Designing a minibinder against a DUF2693 protein

The target is a DUF2693 domain-containing protein from Bacteroidales, possibly just one domain of it.

Target sequence: MTVNINMKFIHRYSKNLSCIILAETARGWKVSQTETFVNSRKKPKVTIQYYDKIWFDDQKGQWVANNQQ

Its site spans strands (including His11, Leu17 and Gln49 to Asp52), a short helix (Lys53 to Trp55) and loops (including Tyr13, Arg27 and Lys60 to Gln62). All changes are made in a 92-residue binder.

Starting binder: QEEEDERLIREYLRDNREIIIRAIRRYRAVQAAGQLGEEEAESLQEYLENRINQFVTHATAFVRYRLPGISRRRLRRMVRRFRRRVRRRFNQ

The two are predicted to dock like this:
């Protein structure tokens, strides 16, 4: 699968963890990562994260594409 | 079954520990060669801690997926052990 800017991903093991691709880097991808807190008054936590390409691998990656449009 | 989930968790943590160690060693090599830009001014220790924290978020998601009834105390113990093992390996 080809990863592109603005693609959205959800974590393979938690629907409360997601990211959107902001830019390509030499080693992989810069993303905006969002963590939500179900059953909590906590606001979503949004951070900038840098991931190597392996995190988005179709078989071994923990980020699963969630961009159906 | 719970025994299988615990085995899968141990394998997951081991595999991701190796990924972090490889990333740290590569960062150290690039730094020693003087090839880091000024904008990549993270110390080696800061880089290590940031990668550990990033992984802990993902590991927590995996452990809760496999053991949804896990106590917060047990989960915290697993995370603490993982952090310790990465740091120990980094200092060798």
């Amino acid at each position: 699968m080809t990863v592109n800017i603005n693609m959205k991903f959800i974590h393979r093991y938690s629907k409360n963890l997601s990211c959107i691709i902001l830019a390509e880097t030499a080693r992989g991808w810069k993303v905006s990562q969002t963590e939500t807190f179900v059953n909590s008054r906590k606001k979503p936590k949004v951070t900038i994260q840098y991931y190597d390409k392996i995190w988005f691998d179709d078989q071994k990656g923990q980020w699963v594409a969630n961009n159906q449009q | 079954q719970e025994e299988e989930d615990e085995r899968l968790i141990r394998e997951y943590l081991r595999d991701n520990r190796e990924i972090i160690i490889r990333a740290i060693r590569r960062y150290r090599a690039v730094q020693a060669a003087g090839q880091l830009g000024e904008e990549e001014a993270e110390s080696l220790q800061e880089y290590l801690e940031n990668r550990i924290n990033q992984f802990v978020t993902h590991a927590t998601a995996f452990v809760r997926y496999r053991l949804p009834g896990i106590s917060r105390r047990r989960l915290r113990r697993m995370v603490r052990r993982f952090r310790r093992r990465v740091r120990r390996r980094f200092n060798q």

Every structure and binding effect here comes from prediction, not laboratory measurement.

1. Problem: Binder Ala23, in helix 1, and Ala41, in a loop, make no lasting target contact. Would p.Ala23Gln/p.Ala41Glu help or hurt the interaction? Solution: Help, by prediction, and both are kept. Gln23 grazes target Asp52 and Trp55, while Glu41 finds no partner. Neither change can be credited alone.

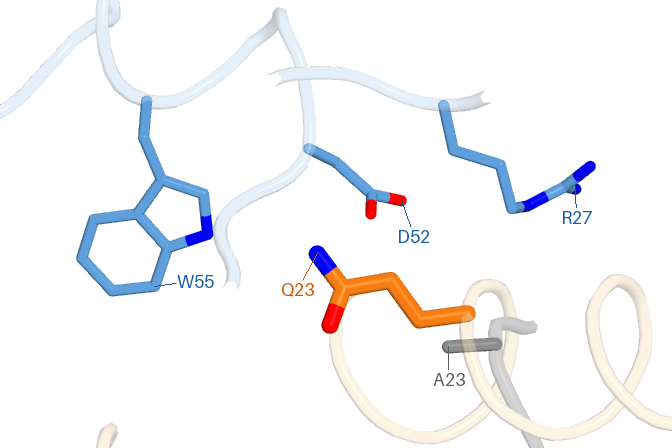
The p.Ala23Gln change near target Arg27, Asp52 and Trp55, with the old side chain gray, the new one orange and target residues blue. Dashes in these pictures mark polar contacts in a single prediction; the discussion ignores those that don't recur across predictions.

2. Problem: Binder Leu44, in helix 2, has no regular target partner. What happens to binding in the p.Leu44Phe variant? Solution: It is predicted to stay put, so leucine remains. Contacts shuffle elsewhere, but the ring finds no partner either, suggesting that this position lies outside the interface.

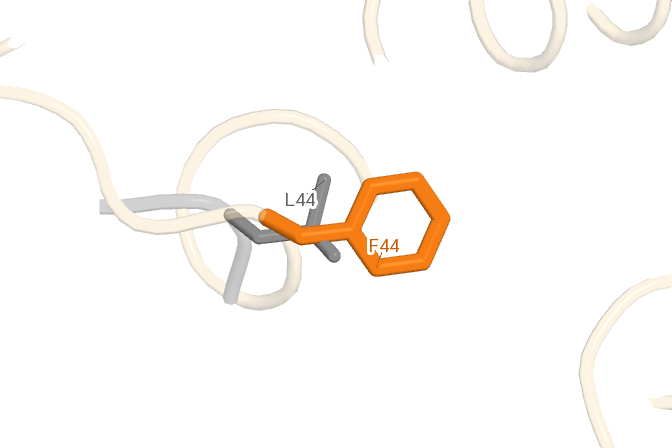
The p.Leu44Phe change, with no target residue near enough to draw.

3. Problem: Binder Tyr12, in helix 1, rests against target Gln62 and hydrogen-bonds to it. Which direction does binding move with p.Tyr12His? Solution: Hardly anywhere in the model, and tyrosine stays. Histidine only brushes Gln62, so that hydrogen bond seems dispensable.

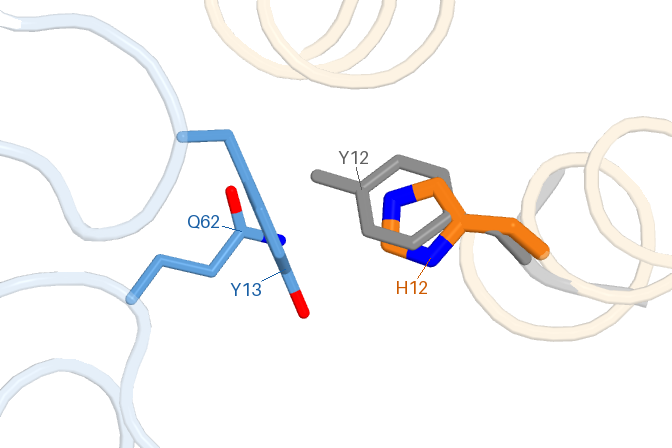
The p.Tyr12His change beside target Tyr13 and Gln62.

4. Problem: Binder Glu40, in the loop, lightly touches target Arg27. True or false: compared with the running best, p.Glu40Asp changes binding very little. Solution: True, as computed, and glutamate stays. Aspartate forms a salt bridge with Arg27, perhaps gaining little because one acid merely replaces another.

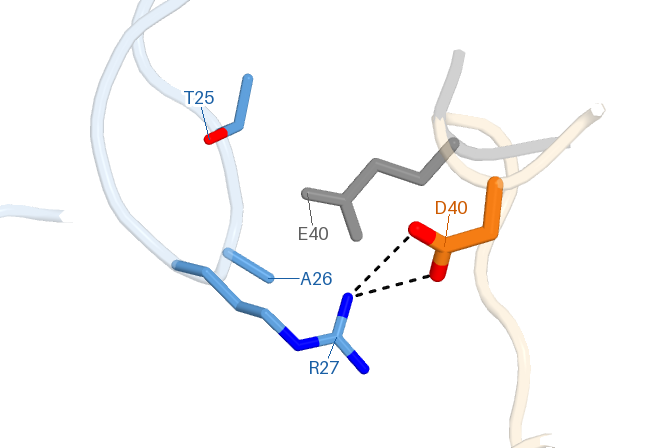
The p.Glu40Asp change beside target Thr25, Ala26 and Arg27.

5. Problem: Binder His58, in helix 2, hydrogen-bonds to target His11 and Tyr51 and presses against both, as well as Trp55 and Trp63. Characterise the effect of p.His58Ser. Solution: Favourable: predicted binding improves, and serine is kept. It hydrogen-bonds to target His11 and Gln62 and touches Trp55. Elsewhere, binder Tyr27 and Glu40 engage target Arg27, and binder Tyr47 bonds to target Asp52. A smaller polar residue may let the surfaces settle together.

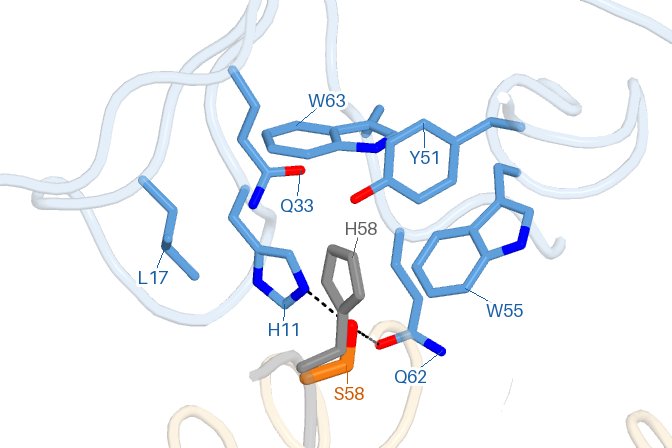
The p.His58Ser change among target His11, Tyr51, Trp55, Gln62 and Trp63.

6. Problem: Binder Gln54, in helix 2, hydrogen-bonds to target Gln49 and the Tyr50 backbone, and lies against Tyr51 and Trp55. Would p.Gln54Val help or hurt? Solution: Hurt, severely, in the prediction, so it is dropped. The binder can no longer be placed reliably, probably because valine's short, nonpolar side chain cannot make those bonds.

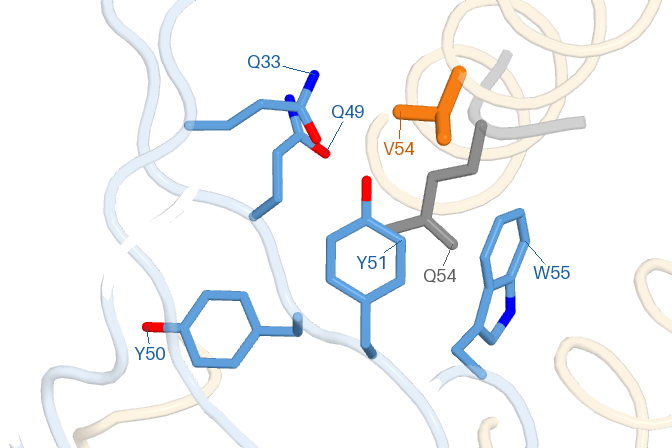
The p.Gln54Val change among target Gln49, Tyr50, Tyr51 and Trp55.

7. Problem: Binder Tyr12 now touches target Tyr13 as well as bonding to Gln62. What happens to binding in the p.Tyr12Ile variant? Solution: It is expected to fall steeply, and tyrosine stays. No trustworthy arrangement emerges. Since histidine was tolerated earlier, a flat, polar ring may suit this spot better than a branched hydrocarbon.

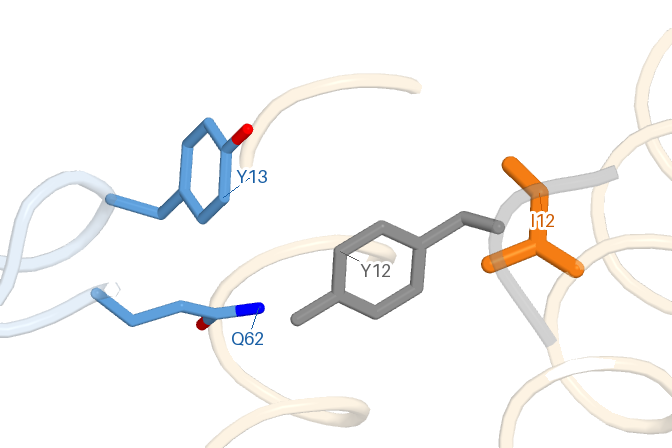
The p.Tyr12Ile change beside target Tyr13 and Gln62.

8. Problem: Binder Glu40 now holds target Arg27 through a salt bridge and a bond to its backbone. Binder Tyr47, in helix 2, hydrogen-bonds to target Arg27 and Asp52. Which direction does binding move with p.Glu40Val/p.Tyr47Arg? Solution: Far downward in the model; both are discarded. Val40 loses contact, and Arg47 puts positive charge near target Arg27. Lost attraction and added repulsion may both contribute.

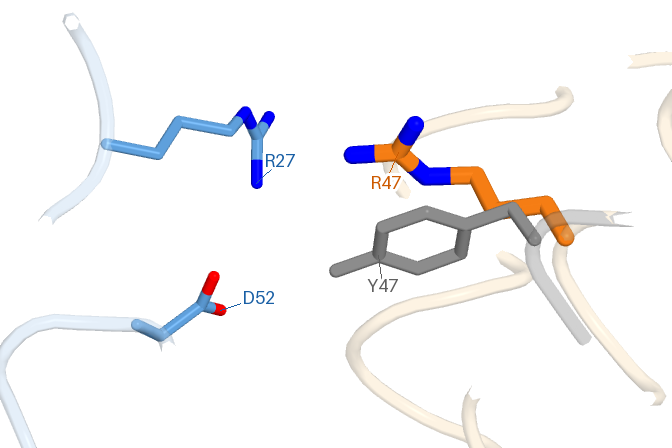
The p.Tyr47Arg change beside target Arg27 and Asp52.

9. Problem: Binder Ala61, in helix 2, sits against target Tyr13. True or false: compared with the running best, p.Ala61Leu changes binding very little. Solution: False; predicted binding deteriorates, and alanine stays. Leucine meets target His11 and Ser14 instead, while binder Thr57 loses target Leu17. The extra bulk may nudge the helix away.

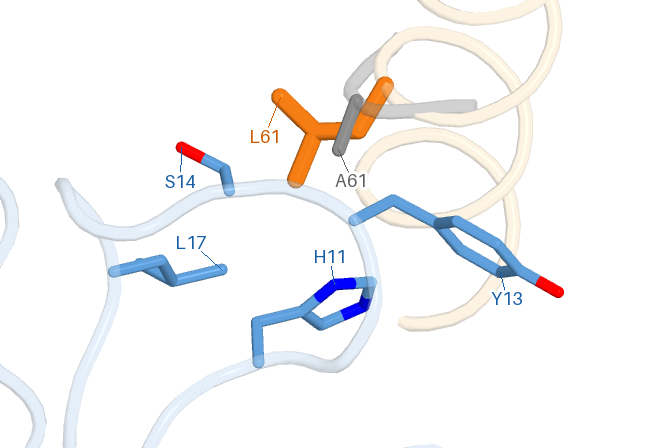
The p.Ala61Leu change among target His11, Tyr13, Ser14 and Leu17.

10. Problem: Binder Gln54 retains its bonds to target Gln49 and the Tyr50 backbone. Characterise the effect of p.Gln54Lys. Solution: Strongly unfavourable: computed binding suffers, so glutamine stays. The docking becomes uncertain. Lysine is long and can donate hydrogen bonds, but it is charged and cannot accept them, making it a plausibly poor substitute for an amide.

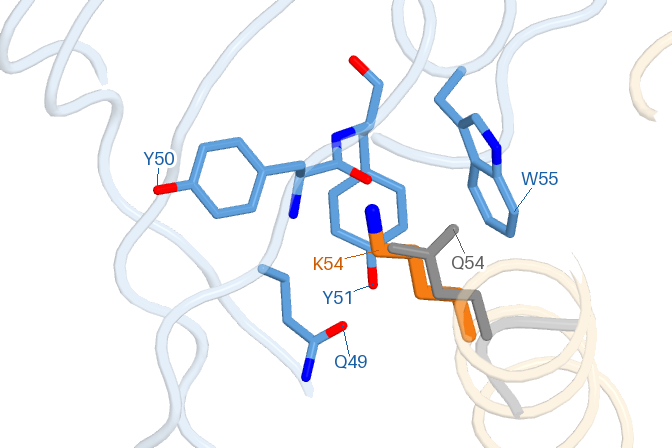
The p.Gln54Lys variant laid onto the earlier design's pose, with target Gln49, Tyr50, Tyr51 and Trp55.

11. Problem: Binder Arg26, in helix 1, has no persistent contact, though it lay near target Arg27 in the starting design. Would p.Arg26Asn help or hurt? Solution: Help, according to the model, and it joins the running best. Asparagine only skims target Arg27, so the benefit may come from removing a nearby like charge.

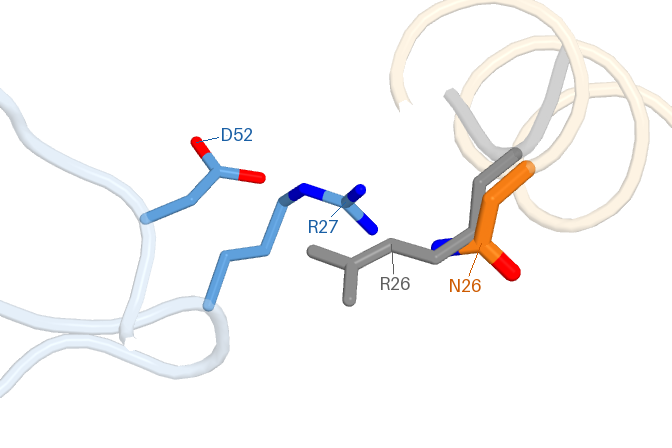
The p.Arg26Asn change near target Arg27 and Asp52.

12. Problem: Binder Val30, in helix 1, grazes target Arg27, with which binder Glu40 forms a salt bridge. What happens to binding in the p.Val30Tyr/p.Glu40Phe variant? Solution: It is predicted to drop sharply, and neither is kept. Both rings lean on target Arg27, but the salt bridge and binder Tyr27's contact there disappear. Crowding or lost charge pairing could be responsible.

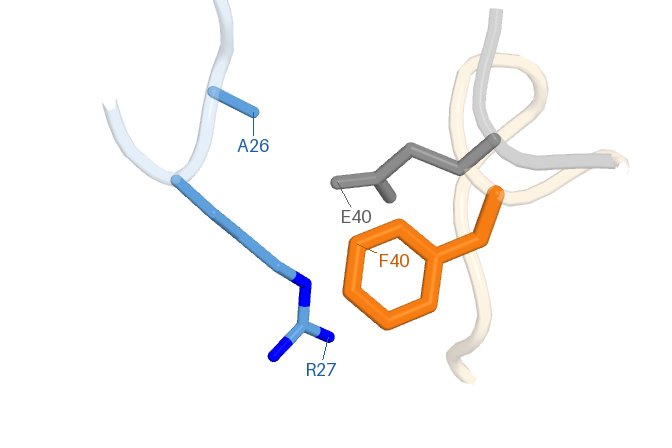
The p.Glu40Phe change beside target Ala26 and Arg27.

13. Problem: Binder Phe55, in helix 2, lies against target Trp55. Which direction does binding move with p.Phe55Leu? Solution: Steeply downward, as modelled, so phenylalanine stays. Leucine scarcely reaches the tryptophan, suggesting that a broad aromatic surface matters more than hydrophobicity alone.

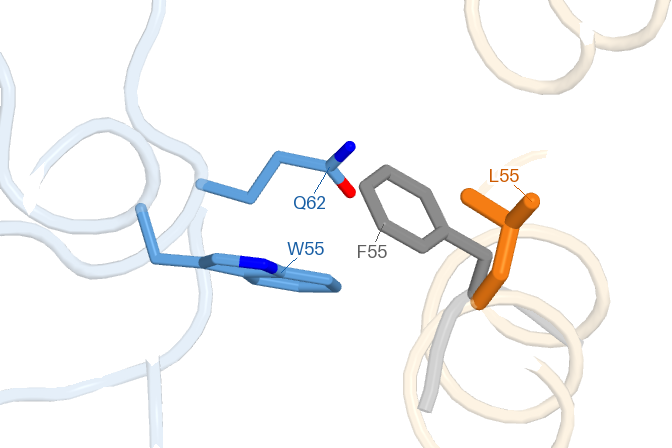
The p.Phe55Leu change beside target Trp55 and Gln62.

14. Problem: Binder Gln54 still combines its hydrogen bonds with contact against target Tyr51 and Trp55. True or false: compared with the running best, p.Gln54Leu changes binding very little. Solution: False; predicted binding deteriorates greatly, and the change is dropped. The model finds no dependable placement. Leucine approaches glutamine in size, so, as with valine and lysine, the missing amide is the likely cause.

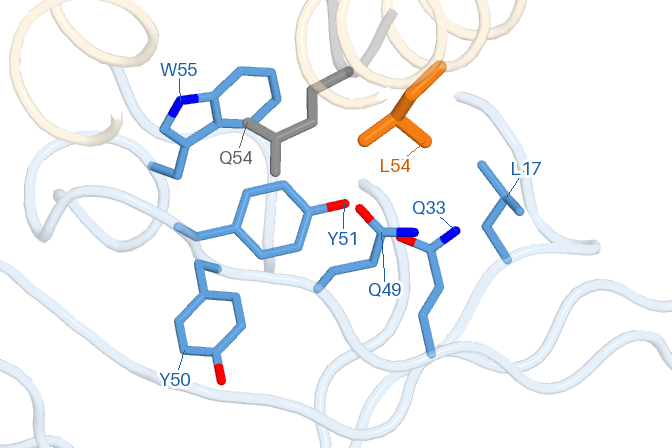
The p.Gln54Leu change among target Gln49, Tyr50, Tyr51 and Trp55.

15. Problem: Binder Glu40 pairs with target Arg27, and binder Tyr65, in helix 2, rests on target Tyr13. Characterise the effect of p.Glu40Tyr/p.Tyr65Asn. Solution: Very unfavourable: expected binding suffers, and both are discarded. Each new residue touches the same partner, but a salt bridge and a ring-to-ring contact are gone. Every design removing the acid at 40 fares badly, though each carries a second change that may share the blame.

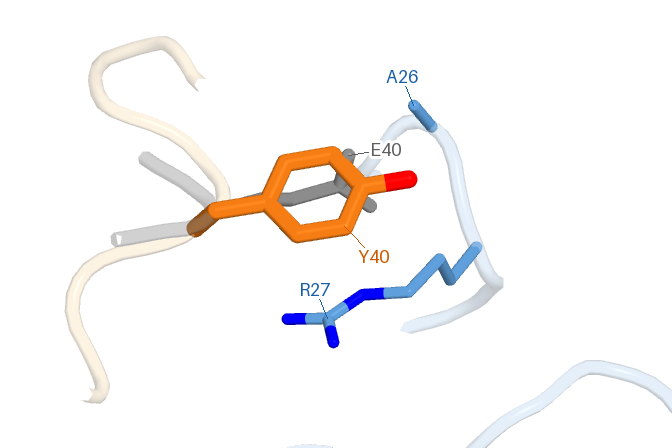
The p.Glu40Tyr change beside target Ala26 and Arg27.

16. Problem: Binder Ser58 hydrogen-bonds to target His11 and Gln62 and touches Trp55. Would p.Ser58Gln help or hurt? Solution: Hurt, heavily, by prediction, so serine stays. No convincing complex forms. With serine also outperforming histidine, this spot seems to favor a small side chain, though shape may explain why histidine fits and glutamine apparently does not.

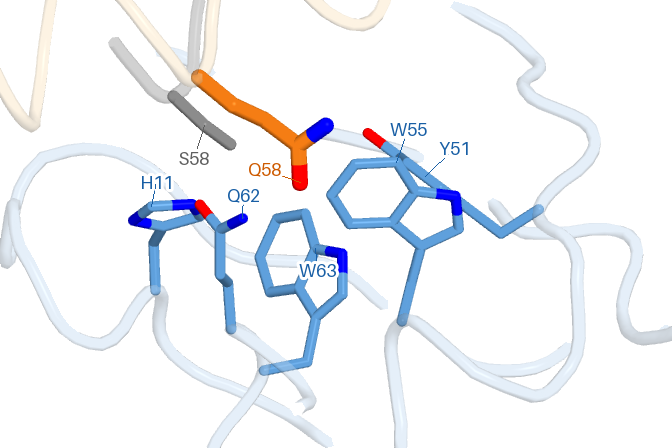
The p.Ser58Gln change among target His11, Tyr51, Trp55, Gln62 and Trp63.

17. Problem: Binder Glu18, in helix 1, makes no sustained target contact. What happens to binding in the p.Glu18Pro variant? Solution: It is predicted to go up, and proline is kept. Pro18 nestles against target Lys60, binder Ile19 gains target Trp55 and Gly61, and binder Arg22 meets target Asp52. Meanwhile, binder Tyr12 and Tyr27 release target Gln62 and Arg27, respectively. Proline often disrupts helices, but here it may reposition helix 1 usefully.

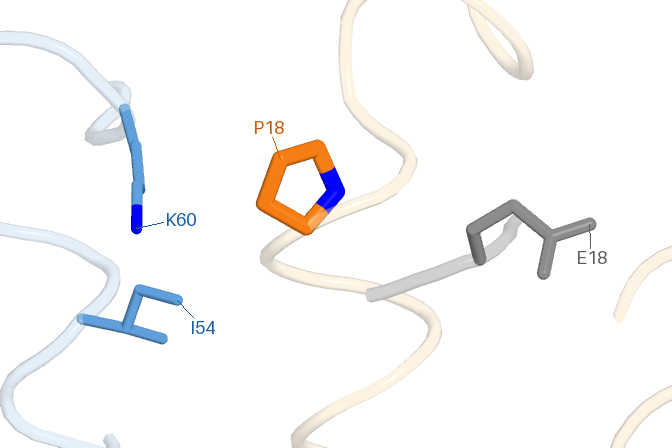
The p.Glu18Pro change, with the old binder laid onto the new pose, beside target Ile54 and Lys60.

The best design overall carries p.Glu18Pro/p.Ala23Gln/p.Arg26Asn/p.Ala41Glu/p.His58Ser. Its predicted binding is far better than the starting binder's, and its interface is modelled with confidence.

Final binder: QEEEDERLIREYLRDNRPIIIRQIRNYRAVQAAGQLGEEEEESLQEYLENRINQFVTSATAFVRYRLPGISRRRLRRMVRRFRRRVRRRFNQ

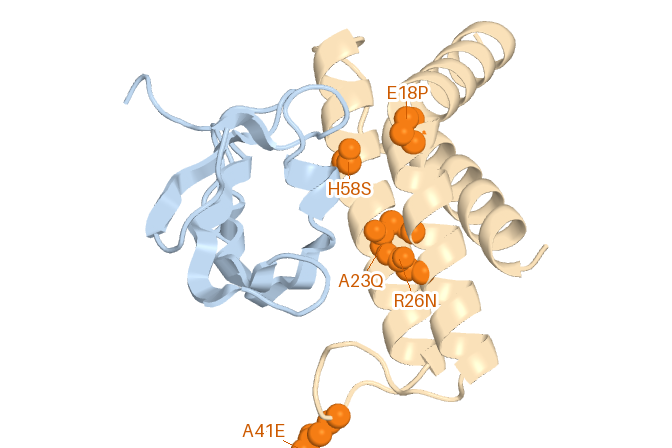
The whole final complex, with the target pale blue, the binder pale orange and side chains differing from the start as orange spheres.

In binder helix 2, the predictions favor glutamine at 54 to bond with the target's Tyr50 backbone, an aromatic ring at 55 against target Trp55, and small, polar serine at 58 beside target His11. Binder Thr57 covers target Leu17, and binder Phe62 and Tyr65 cover target Tyr13, though none of these three was varied alone.

In helix 1, they favor proline at 18 against target Lys60 and neutral asparagine at 26, which ends up hydrogen-bonding to target Arg27 and Asp52. Binder Ile19 supplies nonpolar contact with target Ile54 and Trp55, binder Arg22 forms a salt bridge with target Asp52, and binder Asn16 bonds to target Gln62. Keeping an acid at binder position 40 looks prudent, although it is not among the final contacts.

The predictions argue against replacing binder Gln54 or Phe55, enlarging binder positions 58 or 61, putting isoleucine at 12 and, more tentatively, placing positive charge or crowded rings near target Arg27.